A tryptophan on a loop marks this site on a nuclear transport factor 2 family protein from Actinomycetes, along with a second loop tryptophan and a group of charged side chains. The binder is a 65-residue helical minibinder. All structures here are computer models, and every effect on binding is predicted from them rather than measured.

Target sequence: MDTIPTPIKNFLDAVNRHDPDALSALTADATVDDWGKKLTGITEITAWSNKEFAGSNPTLTITDVKNDGDASQGGSVTITGDWQSDWANGPSAFTFTLDGDKISSMTIRKG

Starting binder: MLEERIEREIARADYEGAQYARRAFLDMLEELEASGELSAEEVERLYEVLKAAIKKHAEEHPNGN

A model of the two together, with the target as the first chain:
């Protein structure tokens, strides 16, 4: 299992703590794609997260980490794990890109 | 009724299909509340139906199959 880049590790740890400030890890213009729901910018992502993501009592148990290039230099990191929450339960894959020390995108699909 | 559609569509899907159906139903319920077609109370009840259907599906597919 590859090393998780620090911004992503801090983000996922915050999500697992149900931290209301977890989204501070994202850029202001970040994008999220949740099984086809495309969100742009912190306002849309916060509304979604409060309902369906960080606010859904989640627990992510990470089972794999795969780098495809360097996430801060045009590559990505895919975190695979078991996601348990109020809204969804099962294997999930979270693919991240970075802009500097912040997350610029997160895409959620089957793990 | 919408409850029965939620239960049927989630139950008959594979794992990936169930997640896309969940996504579609959540978006639909948000729109119906915003339009006033459903009250906040009715939407909350349907959210509970959707949550229950997803939990039941996960129990029947414990490895995401």
């Amino acid at each position: 299992m590859d090393t998780i880049p620090t911004p992503i590790k801090n983000f996922l740890d915050a999500v697992n703590r149900h931290d209301p400030d977890a989204l501070s890890a994202l850029t202001a213009d970040a994008t999220v794609d949740d099984w086809g729901k495309k969100l742009t910018g912190i306002t849309e992502i916060t509304a979604w997260s409060n309902k369906e993501f960080a606010g859904s009592n989640p627990t992510l148990t990470i089972t794999d980490v795969k780098n495809d290039g360097d996430a801060s230099q045009g590559g990505s990191v895919t975190i695979t794990g078991d996601w348990q929450s109020d809204w969804a339960n099962g294997p999930s894959a979270f693919t991240f890109t970075l802009d500097g020390d912040k997350i610029s995108s997160m895409t959620i699909r089957k793990g | 009724m919408l409850e029965e559609r939620i239960e049927r569509e989630i139950a008959r899907a594979d794992y990936e299909g169930a997640q896309y159906a969940r996504r579609a139903f959540l978006d639909m319920l948000e729109e119906l509340e915003a339009s006033g077609e459903l009250s906040a109370e009715e939407v909350e009840r349907l959210y509970e139906v959707l949550k229950a259907a997803i939990k039941k599906h996960a129990e029947e597919h414990p490895n995401g199959n």

At the start, binder helix 2 lies against target Trp35 and forms salt bridges with target Asp34, Lys37 and Glu52, while helix 3 meets target Trp87. Each variant is built on and compared with the working design, the best binder so far. All substitutions are in the binder.

## Variant 1: positions 27 and 55

Does Asp27Gln + Lys55Tyr favour binding or disfavour it?

Result: It is predicted to disfavour it, and the starting binder stays. Asp27 in helix 2 pairs with target Lys37, a salt bridge that neutral glutamine cannot make, while Lys55 in helix 3 only grazes target Asn89. The lost charge is a plausible cause, but the variant cannot be placed reliably, and either substitution could be responsible.

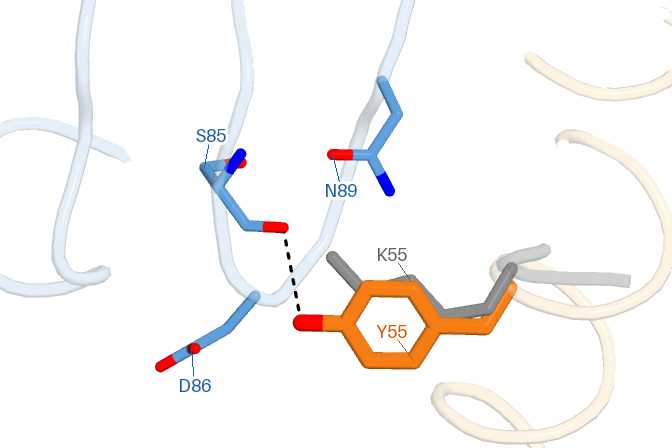
Lys55Tyr, with the old side chain gray, the new one orange, and target Ser85, Asp86 and Asn89 blue. Only one of the repeated predictions is pictured each time, with dashes for its possible hydrogen bonds; the text follows the consensus of the predictions, so the two can differ.

## Variant 2: positions 16 and 22

Does Glu16Arg + Arg22Leu compromise recognition of the target?

Result: Yes, predicted recognition is severely compromised, and the pair is dropped. In helix 2, Glu16 rests on target Trp35, and Arg22 bridges target Asp34 and Glu52. No dependable complex emerges. Leucine cannot balance those acids, which may matter, although the charge reversal at position 16 could also contribute.

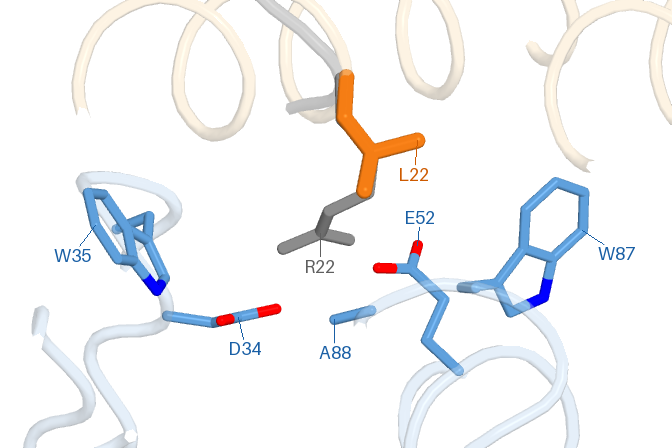
Arg22Leu near target Asp34, Trp35, Glu52 and Trp87.

## Variant 3: position 47

Does Tyr47Trp lose or gain affinity relative to the working design?

Result: Neither gain nor loss is predicted, so Tyr47 stays. Either ring lies against target Lys51 and Trp87. Tryptophan gives up the hydrogen bond to that lysine, while binder Ile54 settles onto target Trp87, so the changes may offset each other.

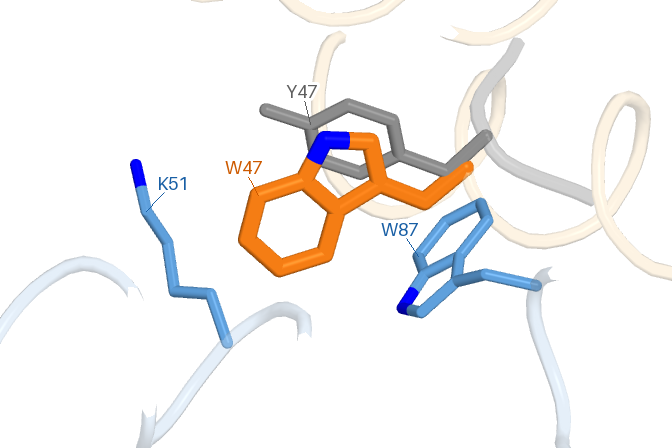
Tyr47Trp beside target Lys51 and Trp87.

## Variant 4: position 51

Is binding favoured or disfavoured by Lys51Phe?

Result: It is disfavoured in the prediction, and the lysine is kept. Binder Lys51 leans on target Trp87. Phenylalanine reaches both Trp87 and the target's own Lys51, but binder Leu26, Tyr47 and Leu50 lose their hold on Trp87. Despite new contacts elsewhere, the rigid ring seems to disturb packing that a flexible chain allows.

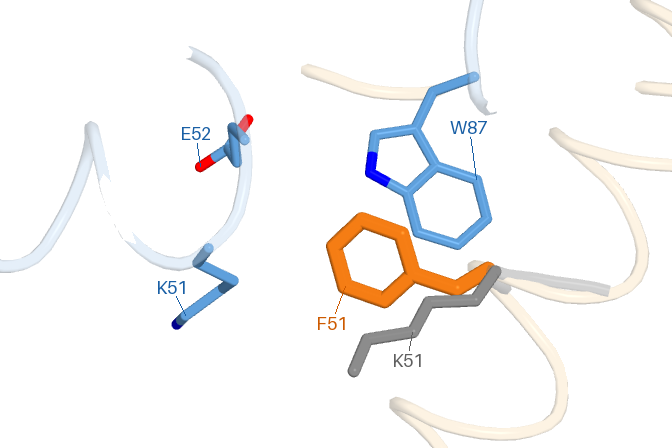
Lys51Phe near target Lys51, Glu52 and Trp87, with the old binder laid onto the new pose.

## Variant 5: positions 19 and 20

Does Gln19Phe + Tyr20Gln compromise recognition?

Result: Yes, modelled recognition suffers, and neither substitution is kept. Both original residues touch target Trp35. Phe19 keeps that contact and adds target Ala88, but Gln20 hardly reaches the tryptophan, and binder Glu30 loses its salt bridge to target Lys37. A ring at position 19 may be no replacement for one at 20.

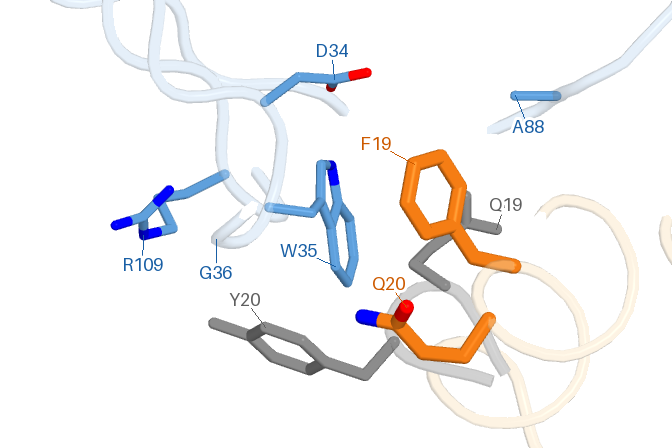
Gln19Phe + Tyr20Gln near target Asp34, Trp35 and Ala88.

## Variant 6: positions 16 and 26

Does Glu16Trp + Leu26Met lose or gain affinity?

Result: It loses predicted affinity and is set aside. Trp16 extends from target Trp35 to Pro91 and Lys110, and Met26 adds target Lys51 to the contacts with Glu52 and Trp87. Meanwhile, binder Tyr15 leaves target Lys110 and shifts its hydrogen bond from the backbone of Pro91 to that of Asn89. The bulky tryptophan may be crowding its neighbour.

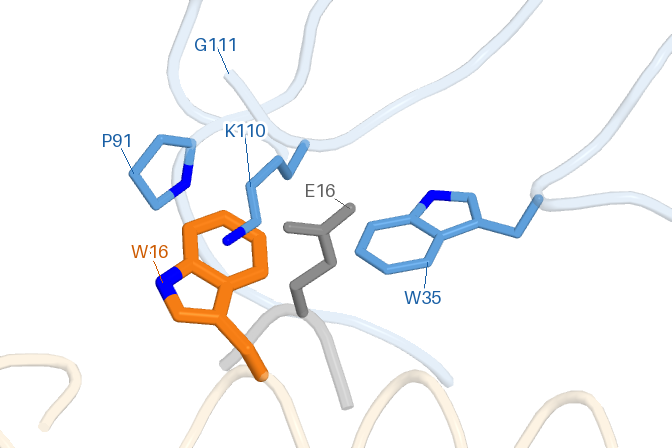
Glu16Trp beside target Trp35, Pro91 and Lys110.

## Variant 7: positions 17 and 54

Does Gly17Asp + Ile54Phe favour binding or disfavour it?

Result: It is predicted to favour it, and this becomes the working design. Ile54 only brushes target Trp87 and Ala88, whereas the larger, aromatic Phe54 sits against both. Position 17 makes no lasting target contact either way, though replacing glycine may steady helix 2. Binder Tyr15 also gains a hydrogen bond to target Ser92, and binder Glu16 a salt bridge to target Lys110. Either substitution could supply the benefit.

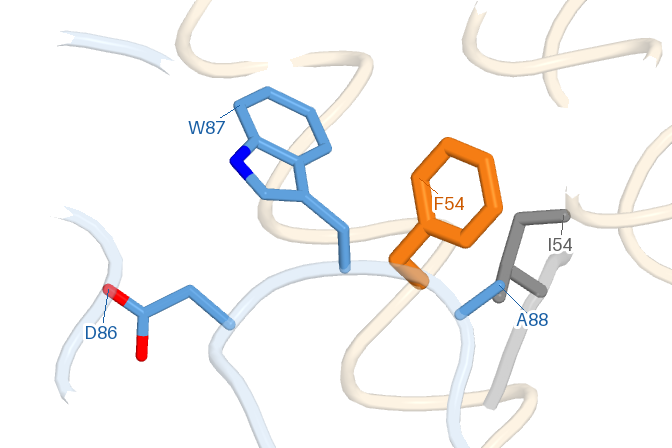
Ile54Phe beside target Asp86, Trp87 and Ala88.

## Variant 8: positions 15 and 22

Is recognition compromised by Tyr15Phe + Arg22Ile?

Result: Yes, it is predicted to be, and the pair is dropped. Tyr15 hydrogen-bonds to target Ser92 and the Pro91 backbone; phenylalanine keeps much of the packing but lacks the hydroxyl. Ile22 still touches target Trp87 but forfeits the salt bridges to Asp34 and Glu52. Both polar losses may count.

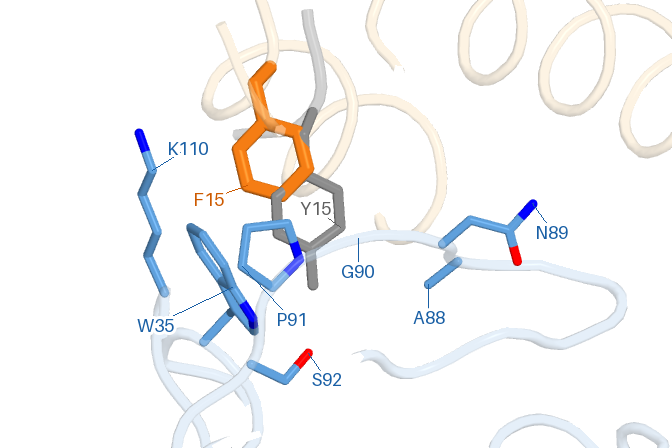
Tyr15Phe near target Trp35, Gly90, Pro91, Ser92 and Lys110.

## Variant 9: position 26

Is affinity lost or gained with Leu26Tyr?

Result: Computed affinity is lost, so Leu26 stays. Both residues contact target Glu52 and Trp87, but with tyrosine, binder Leu50 leaves Trp87, and binder Gln19 and Phe54 leave target Ala88. The long ring may be too large here, pushing the target loop away from its other partners.

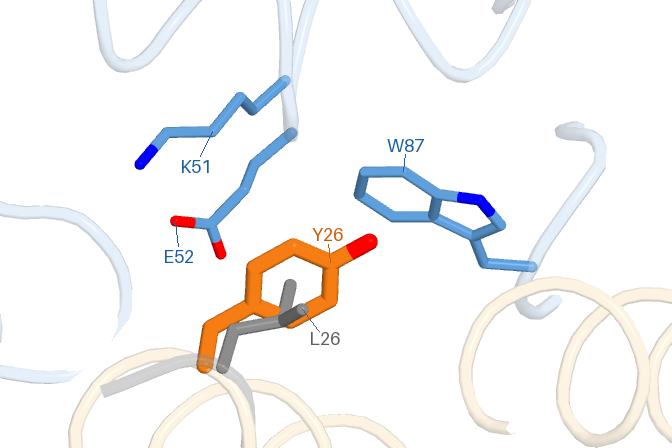
Leu26Tyr beside target Lys51, Glu52 and Trp87.

## Variant 10: positions 15 and 22

Does Tyr15Gln + Arg22Asn favour binding or disfavour it?

Result: It strongly disfavours predicted binding and is discarded. Gone are the ring that lies along target Ala88 to Pro91 and the charge that pairs with target Asp34 and Glu52. The new contacts are unknown because the variant's placement is uncertain, but polarity alone seems insufficient.

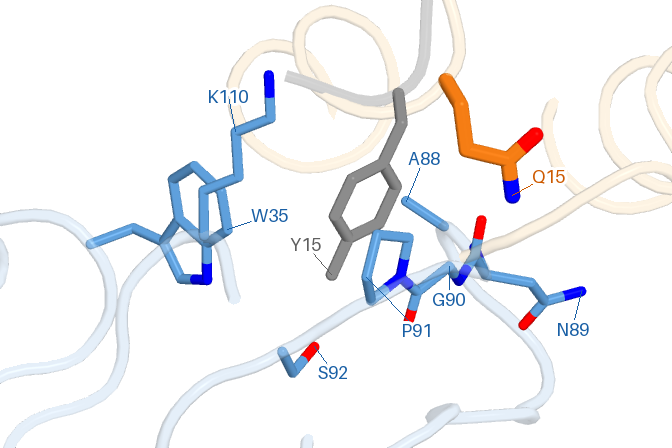
Tyr15Gln laid onto the earlier design's pose, near target Trp35, Pro91 and Ser92.

## Variant 11: positions 54 and 64

Does Phe54Met + Gly64Asn compromise recognition?

Result: No, predicted recognition is essentially unaffected, and the working design stands. Met54 only skims target Trp87, where phenylalanine sits firmly, and loop position 64 trades a glancing contact with target Asn89 for one with Pro91. Binder Tyr47 regains its hydrogen bond to target Lys51, while binder Tyr15 loses its bond to target Ser92. The contacts do not readily explain the even outcome.

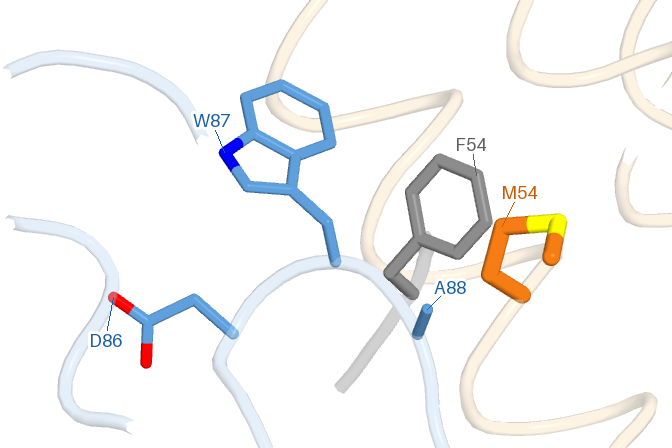
Phe54Met beside target Asp86, Trp87 and Ala88.

## Variant 12: positions 19 and 23

Does Gln19Trp + Arg23Trp lose or gain affinity?

Result: It loses a great deal of predicted affinity and is dropped. Trp19 keeps target Trp35 and exchanges Ala88 for Trp87. Trp23 hydrogen-bonds to target Asp34 and spreads over Lys37, Trp48 and Glu52, but arginine's salt bridges to Asp34 and Glu52 disappear. Added bulk apparently cannot make up for charge pairing, though neither substitution is tested alone.

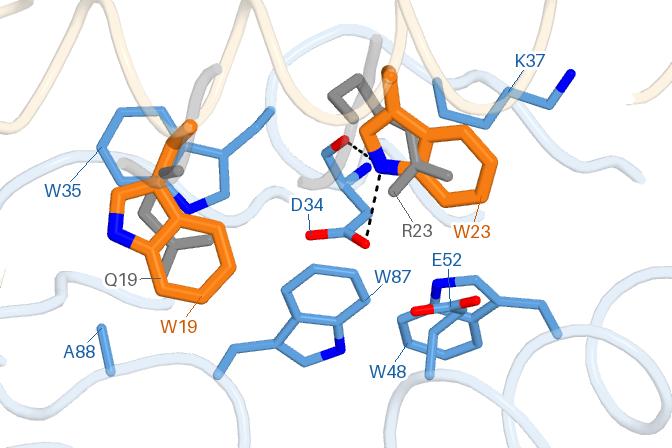
Gln19Trp + Arg23Trp among target Asp34, Trp35, Lys37, Trp48, Glu52 and Trp87.

## Variant 13: position 26

Is binding favoured or disfavoured by Leu26His?

Result: It is favoured in the prediction, and His26 joins the working design. Like leucine, histidine contacts target Glu52 and Trp87, and its compact polar ring may suit a spot between an acid and an aromatic. Binder Arg23 gains a hydrogen bond to the target Trp35 backbone, yet its salt bridge to Asp34 goes, as does binder Glu16's to target Lys110. The contacts explain the gain only partly.

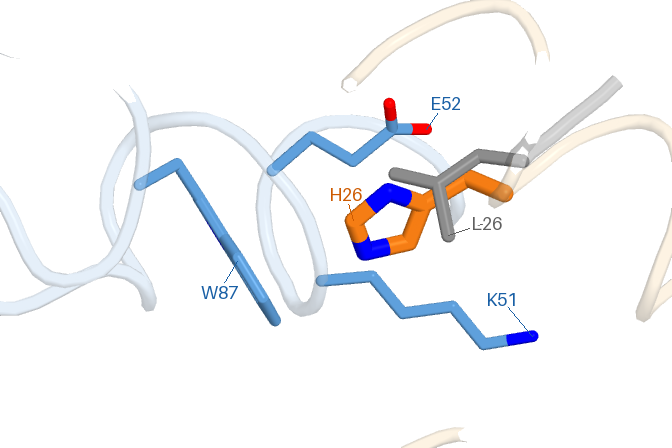
Leu26His beside target Lys51, Glu52 and Trp87.

## Variant 14: position 15

Does Tyr15Pro compromise recognition of the target?

Result: Yes, modelled recognition is badly compromised, and Tyr15 stays. The tyrosine covers target Trp35 and Ala88 to Pro91 and hydrogen-bonds to Ser92, whereas the variant finds no convincing arrangement. Proline probably both removes these contacts and distorts helix 2, since it lacks a backbone amide hydrogen.

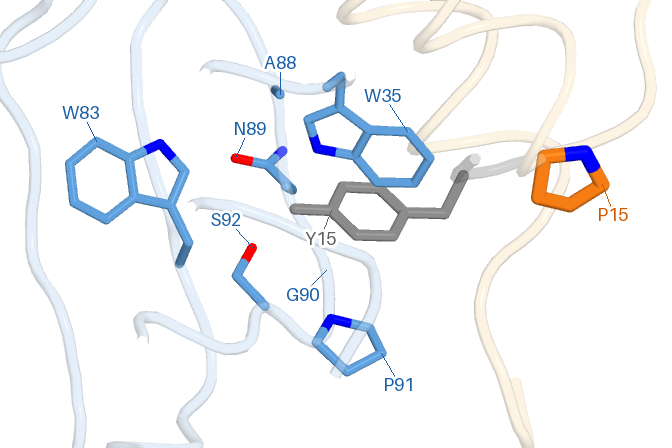
Tyr15Pro near target Trp35, Trp83, Pro91 and Ser92.

## Variant 15: positions 26 and 54

Is affinity lost or gained with His26Leu + Phe54Ile?

Result: Much predicted affinity is lost, so the working design stands. Leu26 keeps the contacts with target Glu52 and Trp87, but Ile54 scarcely reaches Trp87 and Ala88, and binder Tyr15 loses target Trp35, Asn89 and Ser92. Looser packing on the target loop is a likely contributor, though both reversions may play a part.

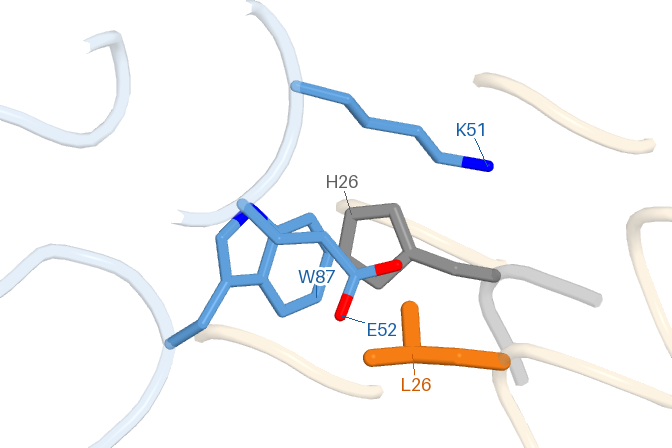
His26Leu beside target Lys51, Glu52 and Trp87.

## Variant 16: position 22

Does Arg22Asn favour binding or disfavour it?

Result: It is predicted to disfavour it heavily and is discarded. Arg22 bridges target Asp34 and Glu52 while lying against Trp87, and with asparagine no trustworthy complex is found. A short, neutral side chain presumably offers neither the reach nor the charge.

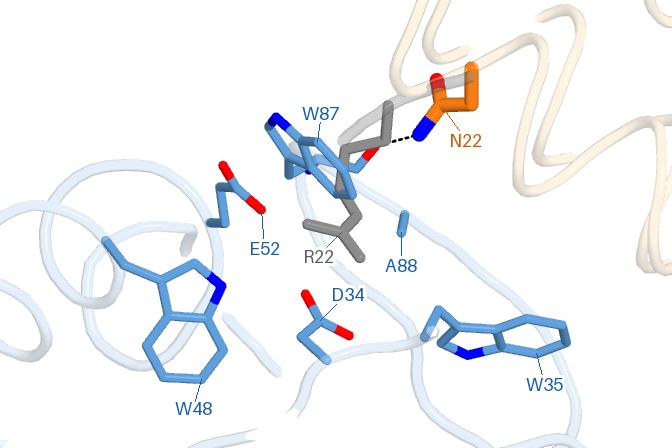
Arg22Asn near target Asp34, Trp48, Glu52 and Trp87.

## Variant 17: position 22

Is recognition compromised by Arg22Lys?

Result: Yes, predicted recognition falls sharply, and Arg22 stays. Lysine retains the salt bridges to target Asp34 and Glu52 and still touches Trp87, so the contacts do not account for the drop. Arginine's flat guanidinium group may span the acids with better hydrogen-bond geometry than a single amino group can.

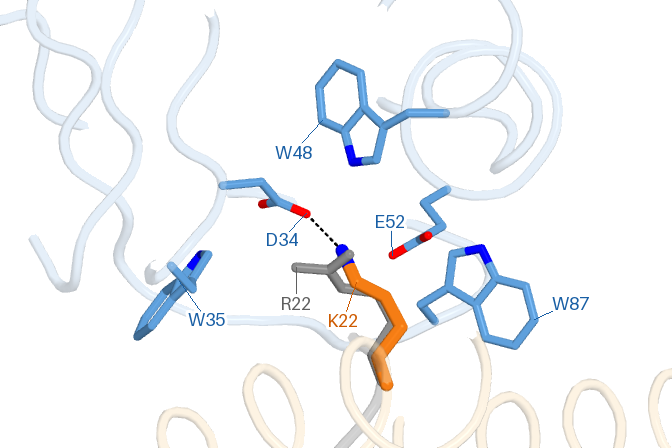
Arg22Lys near target Asp34, Trp48, Glu52 and Trp87.

## Variant 18: positions 26 and 43

Does His26Leu + Val43Ala lose or gain affinity relative to the working design?

Result: It gains predicted affinity, and both substitutions are kept. Leu26 touches target Glu52 and Trp87 as histidine does, and salt bridges return between binder Glu16 and target Lys110 and between binder Arg23 and target Asp34. Only Val43Ala separates this sequence from variant 7, so the advance over that design traces to alanine. Position 43 has no stable target contact before or after; alanine may act indirectly, perhaps by stabilising helix 3.

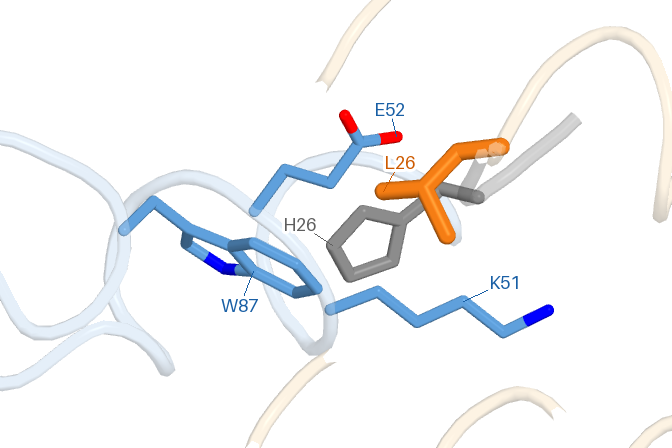
His26Leu near target Lys51, Glu52 and Trp87.

## What this target wants

The best design overall is variant 18, which carries Gly17Asp + Val43Ala + Ile54Phe and is predicted to bind far better than the start, with a confidently modelled interface.

Final binder: MLEERIEREIARADYEDAQYARRAFLDMLEELEASGELSAEEAERLYEVLKAAFKKHAEEHPNGN

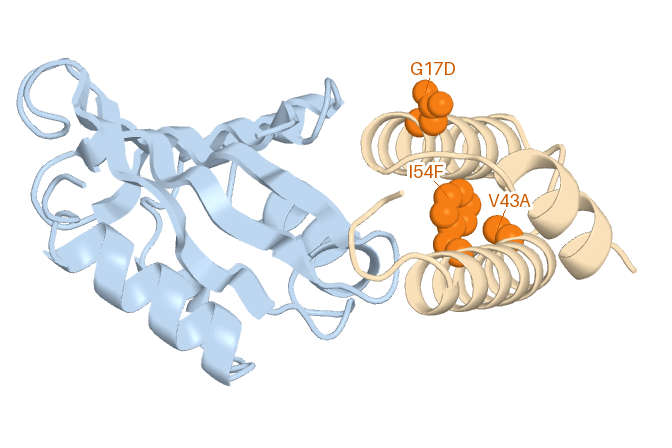
The final complex, with the target pale blue, the binder pale orange and side chains that differ from the start as orange spheres.

Most clearly, the predictions favour arginine at binder position 22, between target Asp34 and Glu52, where even lysine falls far short. They also favour Tyr15, with its ring along target Ala88 to Pro91 and its hydroxyl available to Ser92. Evidence from paired substitutions supports keeping binder Arg23 by the acids, binder Asp27 opposite target Lys37, and binder Glu16, Gln19 and Tyr20 around target Trp35.

Around target Trp87, the predictions favour leucine or histidine at binder position 26, a flexible lysine at 51 and probably phenylalanine at 54, although a variant with methionine there does about as well. Tyrosine and tryptophan serve alike at 47. Away from the interface, alanine is favoured at 43.

The predictions argue against proline at 15, against giving up the salt bridges of helix 2, and against oversized rings at 26 or 51, which touch the target but appear to dislodge their neighbours.